Designing a minibinder for an Agromyces Aha1-like protein

A leucine on a loop, flanked by glycine and alanine, marks the binding site on the target, the Activator of Hsp90 ATPase homolog 1-like protein from Agromyces. Arginines and a proline-rich stretch lie nearby. An 89-residue minibinder meets this surface with its second and third helices. All structures and binding effects here are inferred by computation, not observed in experiments.

Target sequence: MGGMDVFVARSGGLAGIRLTWHVKVDDQPDADDWFVLIEEIPWNEVPPVPPEPDRFTWDIRCEPSDPTEPGGRDPIAQTAEATLAERQLTGPWRQLVDRVRETTEPQREAPRAPRAR

Starting binder: MSKKERRDKKKRKRLRKRGKKLYKRAKKIRKKAKKYPQPEIYQSYPEEVFEFYDFLMEQLTPEYFDYAEDVIEKHEKALDRIEEEFKKQ

Backbone model:
């Protein structure tokens, strides 16, 4: 009932290929471990950094699955989201991303085709 | 098979062959990076080459040929630089 969806996307690099992962935490046998990990994420402590050309950028987003859960307190009552440069993917961020990547396969978005000339 | 289809099949094969060479070079870099302490980029960059190779094998249609050539050239330059830096060690 009261679940969590985790989305991770990696963009940039030389090819500009975007990979996306999606995990429904409430479907996982280790859901409690996921909640502990997500609660450790310092969503408000990501320093702004300028974009780095040809480096990866990471988008991480956690959404509550249903805000109407009965009698519930939700550890994350709202969508939490952060954008990280590659070098910022450390500590609990890296632990979260690693667990997501171990749990599911990414979808690869085809790069934008060049315009016909 | 039309002339265009034959030409496209040939070019796809050529681009995939170049991509496989990048893949093999990236595997060597990853292997070397495991043996010695290296900047993190040398551990993560080979994955980008692997992902690009998967794209070449799975999604390379003719509208992507110019894009693929450009990305191959960028990877060739990046691998040249990385391999040269390993020779300094």

Each mutant is made from and compared with the baseline, the best design so far.

How would you classify the effect on binding of lysine in place of the binder's Glu48: increased, decreased or unchanged?

Result: Greatly decreased, by prediction. Glu48, on helix 2, lies against the target's Gly13, Leu14 and Phe56 and hydrogen-bonds to the backbone of Leu14 and Ala15. With lysine, no reliable bound arrangement emerges. A carboxylate can accept hydrogen bonds from backbone NH groups and lysine cannot, which probably explains the loss.

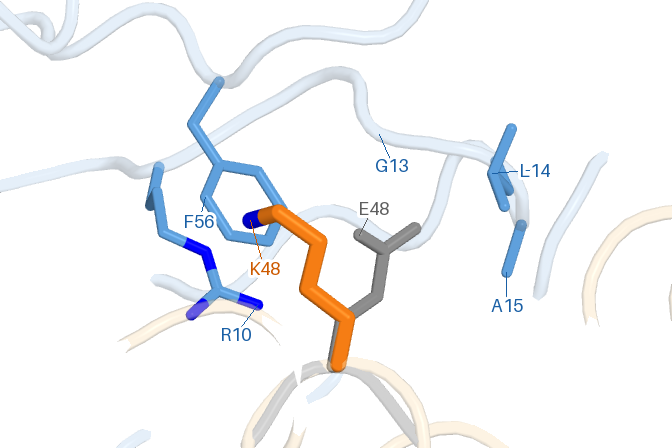
Lysine in place of Glu48, overlaid on the baseline pose near the target's Leu14 and Ala15, with the old side chain gray, the new one orange and target residues blue. The close-ups each come from a single predicted structure, whose polar contacts are dashed; a bond that most other predictions lack is treated as absent in the text.

How would you characterise the impact on the bound state of valine in place of Phe55 and leucine in place of Glu58, both on binder helix 2?

Result: The modelled bound state is destabilised. Phe55 rests on the target's Pro111, and Glu58 forms a salt bridge with its Arg108. The mutant's position is uncertain, and either the lost ring or the lost charge could be responsible.

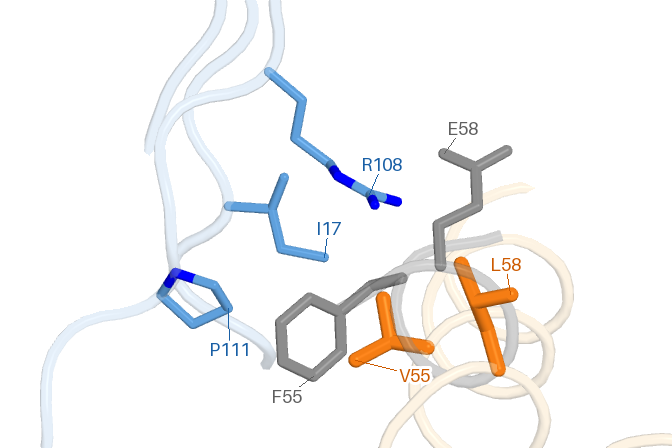
Valine in place of Phe55 and leucine in place of Glu58, with the target's Ile17, Arg108 and Pro111.

What's the verdict on tyrosine in place of Glu48 and methionine in place of Phe52 in the binder?

Result: Very unfavourable, with much weaker predicted binding. The changes remove the carboxylate that holds the target's loop and the ring that covers its Ala15, and the mutant finds no convincing placement. Losing the acid may be enough, though methionine's share is unknown.

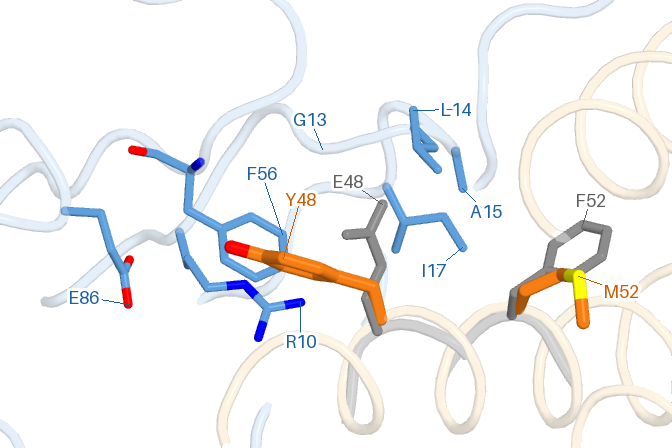
Tyrosine in place of Glu48 and methionine in place of Phe52, overlaid on the baseline pose near the target's Leu14, Ala15 and Phe56.

With aspartate in place of Glu51 and glutamate in place of Gln59, would you call the binder stronger or weaker?

Result: Stronger, as modelled. On helix 2, the shorter Asp51 keeps the salt bridge to the target's Arg10, while Glu59 turns a hydrogen bond with its Arg108 into a salt bridge. The binder's Tyr45 loses touch with the target's Leu14. The new charge pairing plausibly helps, but neither change is tested alone. This mutant becomes the baseline.

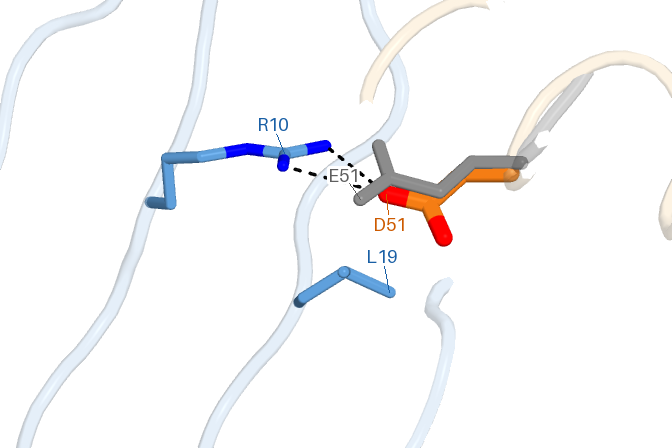
Aspartate in place of Glu51, with the target's Arg10 and Leu19.

Does aspartate in place of the binder's Glu47 leave binding increased, decreased or unchanged?

Result: Predicted to be about unchanged. Both acids form a salt bridge from helix 2 to the target's Arg101, whose long, flexible side chain presumably accommodates either length. The baseline keeps Glu47.

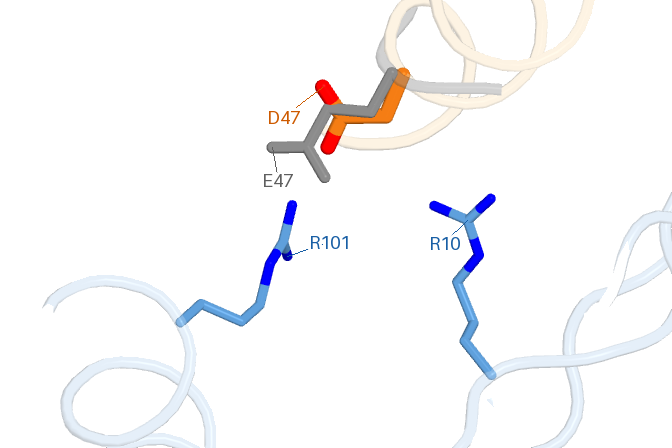
Aspartate in place of Glu47, with the target's Arg10 and Arg101.

What is the impact on the bound state of aspartate in place of the binder's Gln38?

Result: The computed bound state is essentially unaltered. This position lies in a loop, and neither residue makes lasting contact with the target, so the added charge apparently has no partner. Gln38 stays.

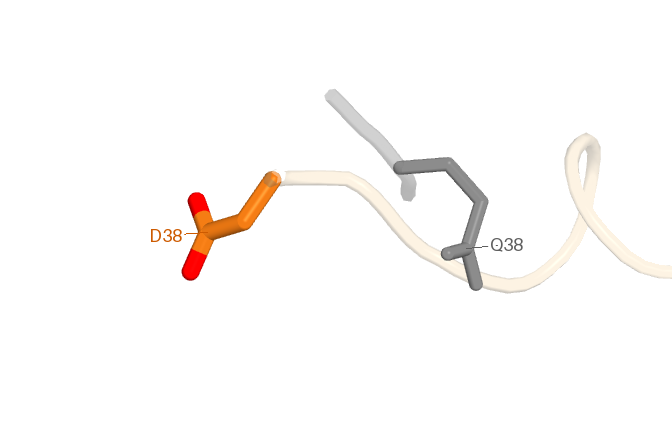
Aspartate in place of Gln38, with no target residue close enough to draw.

What's the verdict on serine in place of Phe55 and glutamate in place of Asp70 in the binder?

Result: Very unfavourable; binding is expected to be far weaker, and the mutant cannot be placed with confidence. In this baseline Phe55 touches the target's Ile17 as well as Pro111, a nonpolar surface that small, polar serine would cover poorly. Asp70, on helix 3, has no steady partner on the target, so serine is the likelier cause, though unproven.

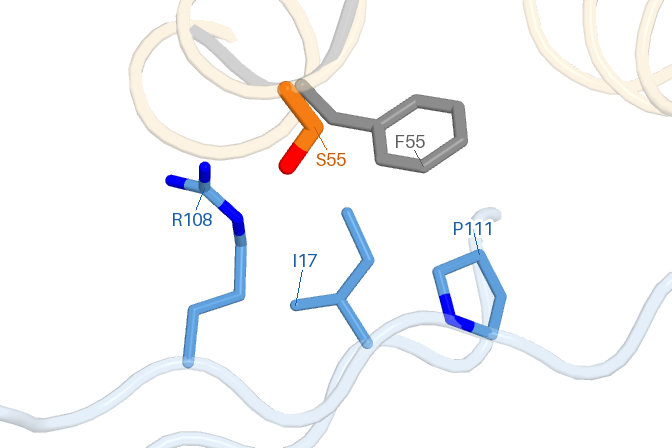
Serine in place of Phe55, overlaid on the baseline pose with the target's Ile17, Arg108 and Pro111.

Would phenylalanine in place of the binder's His75 make a stronger or weaker binder?

Result: Much stronger, by prediction. His75, on helix 3, touches the target's Leu14, whereas phenylalanine reaches both Leu14 and Ala15. A larger, wholly nonpolar ring probably shelters these hydrophobic side chains better. Helix 2 gains contacts too: Glu40, Ser44 and Tyr45 now meet the target's Glu86, Phe56 and Leu14, respectively. Phe75 joins the baseline.

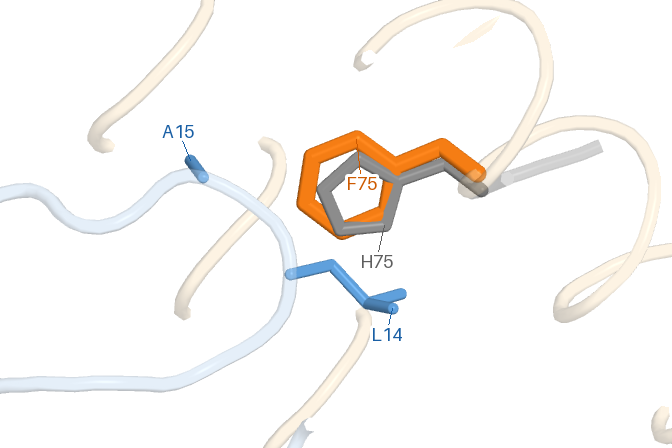
Phenylalanine in place of His75, with the target's Leu14 and Ala15.

How would you classify the effect on binding of alanine in place of Pro46 and glutamine in place of Asp51 in the binder?

Result: Decreased, in the model. Neither residue at position 46 engages the target. Gln51 leans on the target's Leu19 and gives up the salt bridge to Arg10. The binder's Glu40 and Ser44 also lose their contacts with the target's Glu86 and Phe56, and Tyr45 loses a hydrogen bond to the backbone of the target's Asp54. The missing charge is a likely cause, although replacing proline could also alter helix 2.

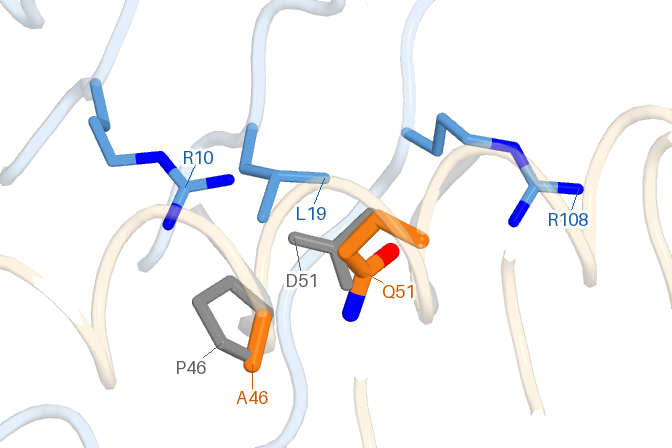
Glutamine in place of Asp51 and alanine in place of Pro46, with the target's Arg10, Leu19 and Arg108.

How does the bound state respond to lysine in place of Tyr45 and arginine in place of Glu48 in the binder?

Result: It is predicted to be severely destabilised, with no dependable arrangement. In the baseline, Tyr45 touches the target's Leu14 and bonds to its Asp54 backbone, while Glu48 grips the Leu14 loop. Arginine, like lysine, cannot take over the acid's role, and both new positive charges are probably unwelcome near the target's arginines. Their separate costs are unknown.

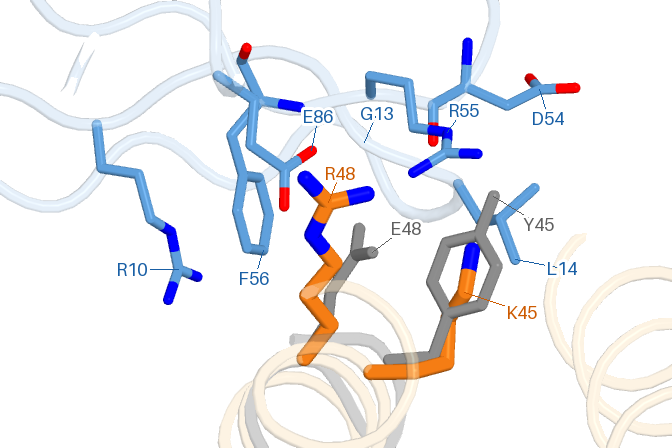
Arginine in place of Glu48 and lysine in place of Tyr45, overlaid on the baseline pose near the target's Leu14, Asp54 and Phe56.

What's the verdict on aspartate in place of Glu48 and tryptophan in place of Phe55 in the binder?

Result: Favourable: predicted binding improves. Asp48 still touches the target's Gly13 and Phe56 and bonds to the Leu14 backbone, but loses the bond to Ala15 and the snug fit against Leu14 and Ala15. The binder's Tyr45 also loses its backbone bond. Where Phe55 touches just the target's Pro111 in this baseline, Trp55 spans Ile17, Arg108 and Pro111. The broader ring may outweigh the losses, though the changes are not separated. Both enter the baseline.

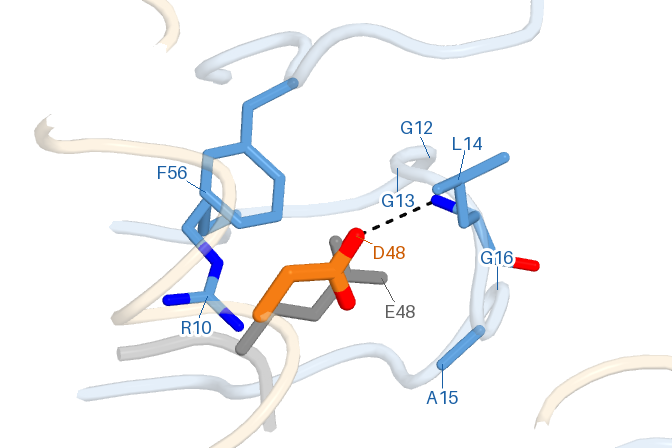
Aspartate in place of Glu48, with the target's Gly13, Leu14, Ala15 and Phe56.

With tryptophan in place of Glu40 and leucine in place of Val71, is the binder stronger or weaker?

Result: Far weaker, as computed. Trp40, on helix 2, removes a like-charge encounter with the target's Glu86 and lies against Glu86 and Arg87. Leu71, on helix 3, touches the target's Ala15 just as valine does. The binder's Asp48 gains a bond to the Ala15 backbone and its Tyr64 reaches the target's Pro114, while Trp55 leaves the target's Arg108. These contacts do not explain so large a drop.

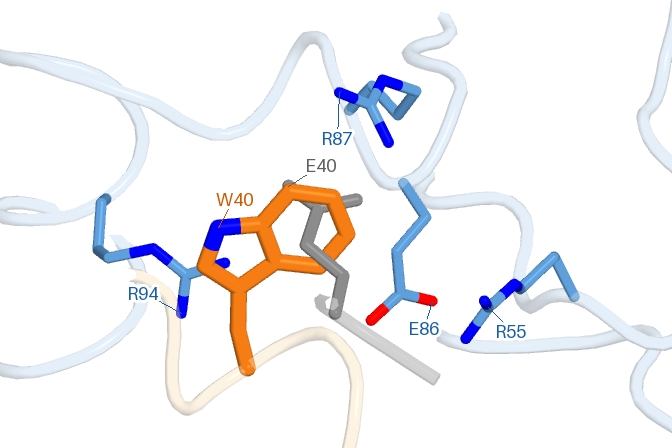
Tryptophan in place of Glu40, with the target's Glu86 and Arg87.

Is binding increased, decreased or unchanged with glycine in place of Asp51 and phenylalanine in place of Glu59 in the binder?

Result: Sharply decreased, by prediction. The salt bridges to the target's Arg10 and Arg108 are lost. Gly51 only grazes the target's Ile17 and Arg108, Phe59 finds no steady partner, and the binder's Tyr67 parts from the target's Pro114. The lost charges probably matter, and glycine may also loosen the helix.

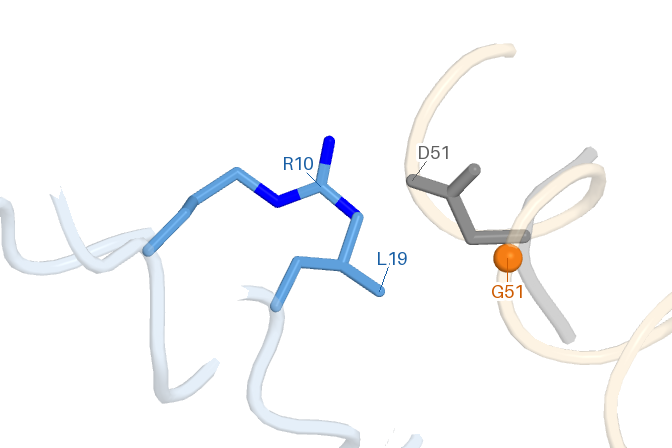
Glycine in place of Asp51, with the target's Arg10 and Leu19.

How would you characterise the bound state with phenylalanine in place of Tyr45 and glutamine in place of Glu59 in the binder?

Result: Destabilised, in the model. Phe45 merely brushes the target's Leu14, and Gln59 trades the Arg108 salt bridge for a faint contact. The binder's Trp55, Tyr64 and Tyr67 now meet the target's Ala110, but Trp55 and Tyr64 no longer rest on its Pro111, and Trp55 leaves Arg108. This suggests that Glu59 helps position that stretch of the target, although the missing tyrosine hydroxyl may also matter.

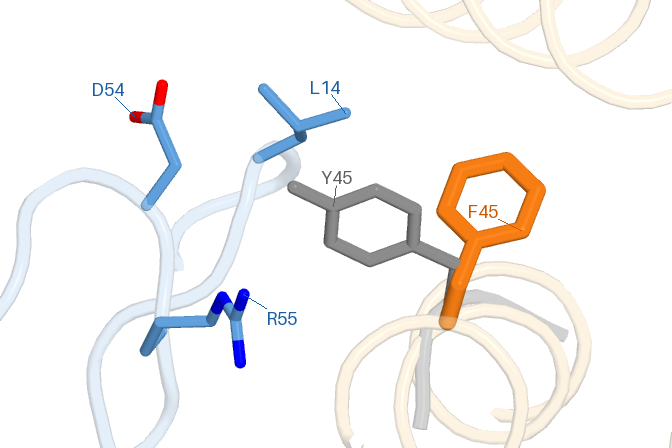
Phenylalanine in place of Tyr45, with the target's Leu14, Asp54 and Arg55.

What's the verdict on phenylalanine in place of the binder's Asp51?

Result: Unfavourable, with weaker predicted binding. The ring settles against the target's Leu19 and Pro106 at the expense of the Arg10 salt bridge. The binder's Tyr45 and Asp48 regain their backbone bonds, but Asp48 leaves the target's Gly13 and Trp55 leaves its Ile17. Together with the glutamine and glycine mutants, this single change suggests that charge serves better here than nonpolar contact.

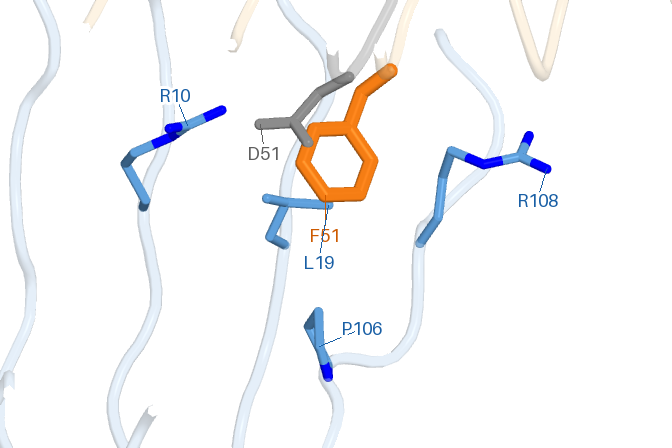
Phenylalanine in place of Asp51, with the target's Arg10, Leu19 and Pro106.

Would valine in place of the binder's Asp54 and alanine in place of its Tyr67 give a stronger or weaker binder?

Result: Weaker, as modelled. Either residue at position 54 only skims the target's Arg108. Tyr67, on helix 3, bonds to the backbone of the target's Ala15 and lies against Ala15, Pro111 and Pro114, whereas alanine keeps only Pro114. The binder's Trp55 and Tyr64 also lose their close fit with the target's Arg108 and Pro111, respectively. Removing the tyrosine is the likelier cause, though it is not tested alone.

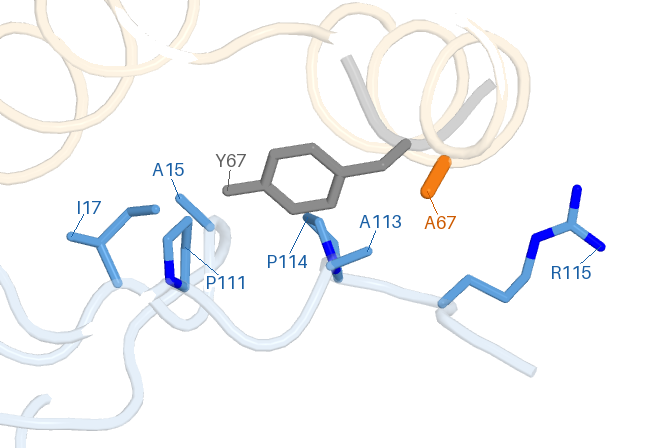
Alanine in place of Tyr67, with the target's Ala15, Pro111 and Pro114.

The best design overall carries Asp48, Asp51, Trp55, Glu59 and Phe75. It is predicted to bind far better than the starting binder, with a confidently modelled interface.

Final binder: MSKKERRDKKKRKRLRKRGKKLYKRAKKIRKKAKKYPQPEIYQSYPEDVFDFYDWLMEELTPEYFDYAEDVIEKFEKALDRIEEEFKKQ

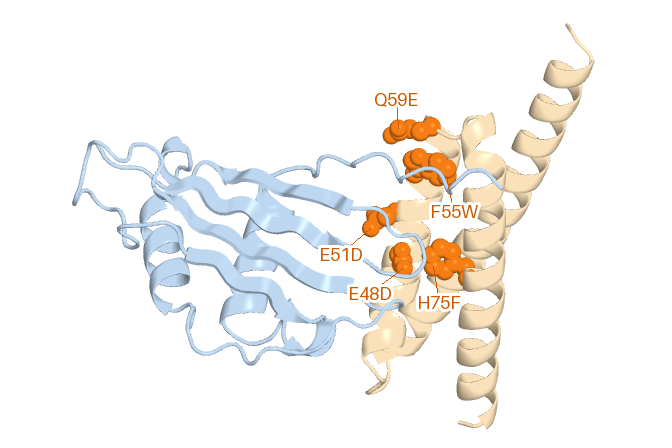
The whole final complex, with the target pale blue, the binder pale orange and side chains that differ from the start as orange spheres.

The predictions favor a binder that surrounds the target's Leu14 loop with both polar and nonpolar partners. An acid at binder position 48 bonds to the loop's backbone, while Tyr45, Phe52, Tyr67, Val71 and Phe75 cover its Leu14 and Ala15. Phenylalanine at 75 is the clearest single gain. A large aromatic residue at 55, together with tyrosines at 64 and 67, suits the target's Pro111 and its neighbours.

Around these contacts, the predictions favor acids facing the target's arginines: binder position 51 for Arg10, positions 58 and 59 for Arg108, and either acid at 47 for Arg101. They argue against a positive charge at 48 or an uncharged residue at 51. On the less certain evidence of paired changes, they also argue against tyrosine at 48, small side chains at 55 or 67, loss of the acid at 58 or 59, and added bulk at 40 and 71 together.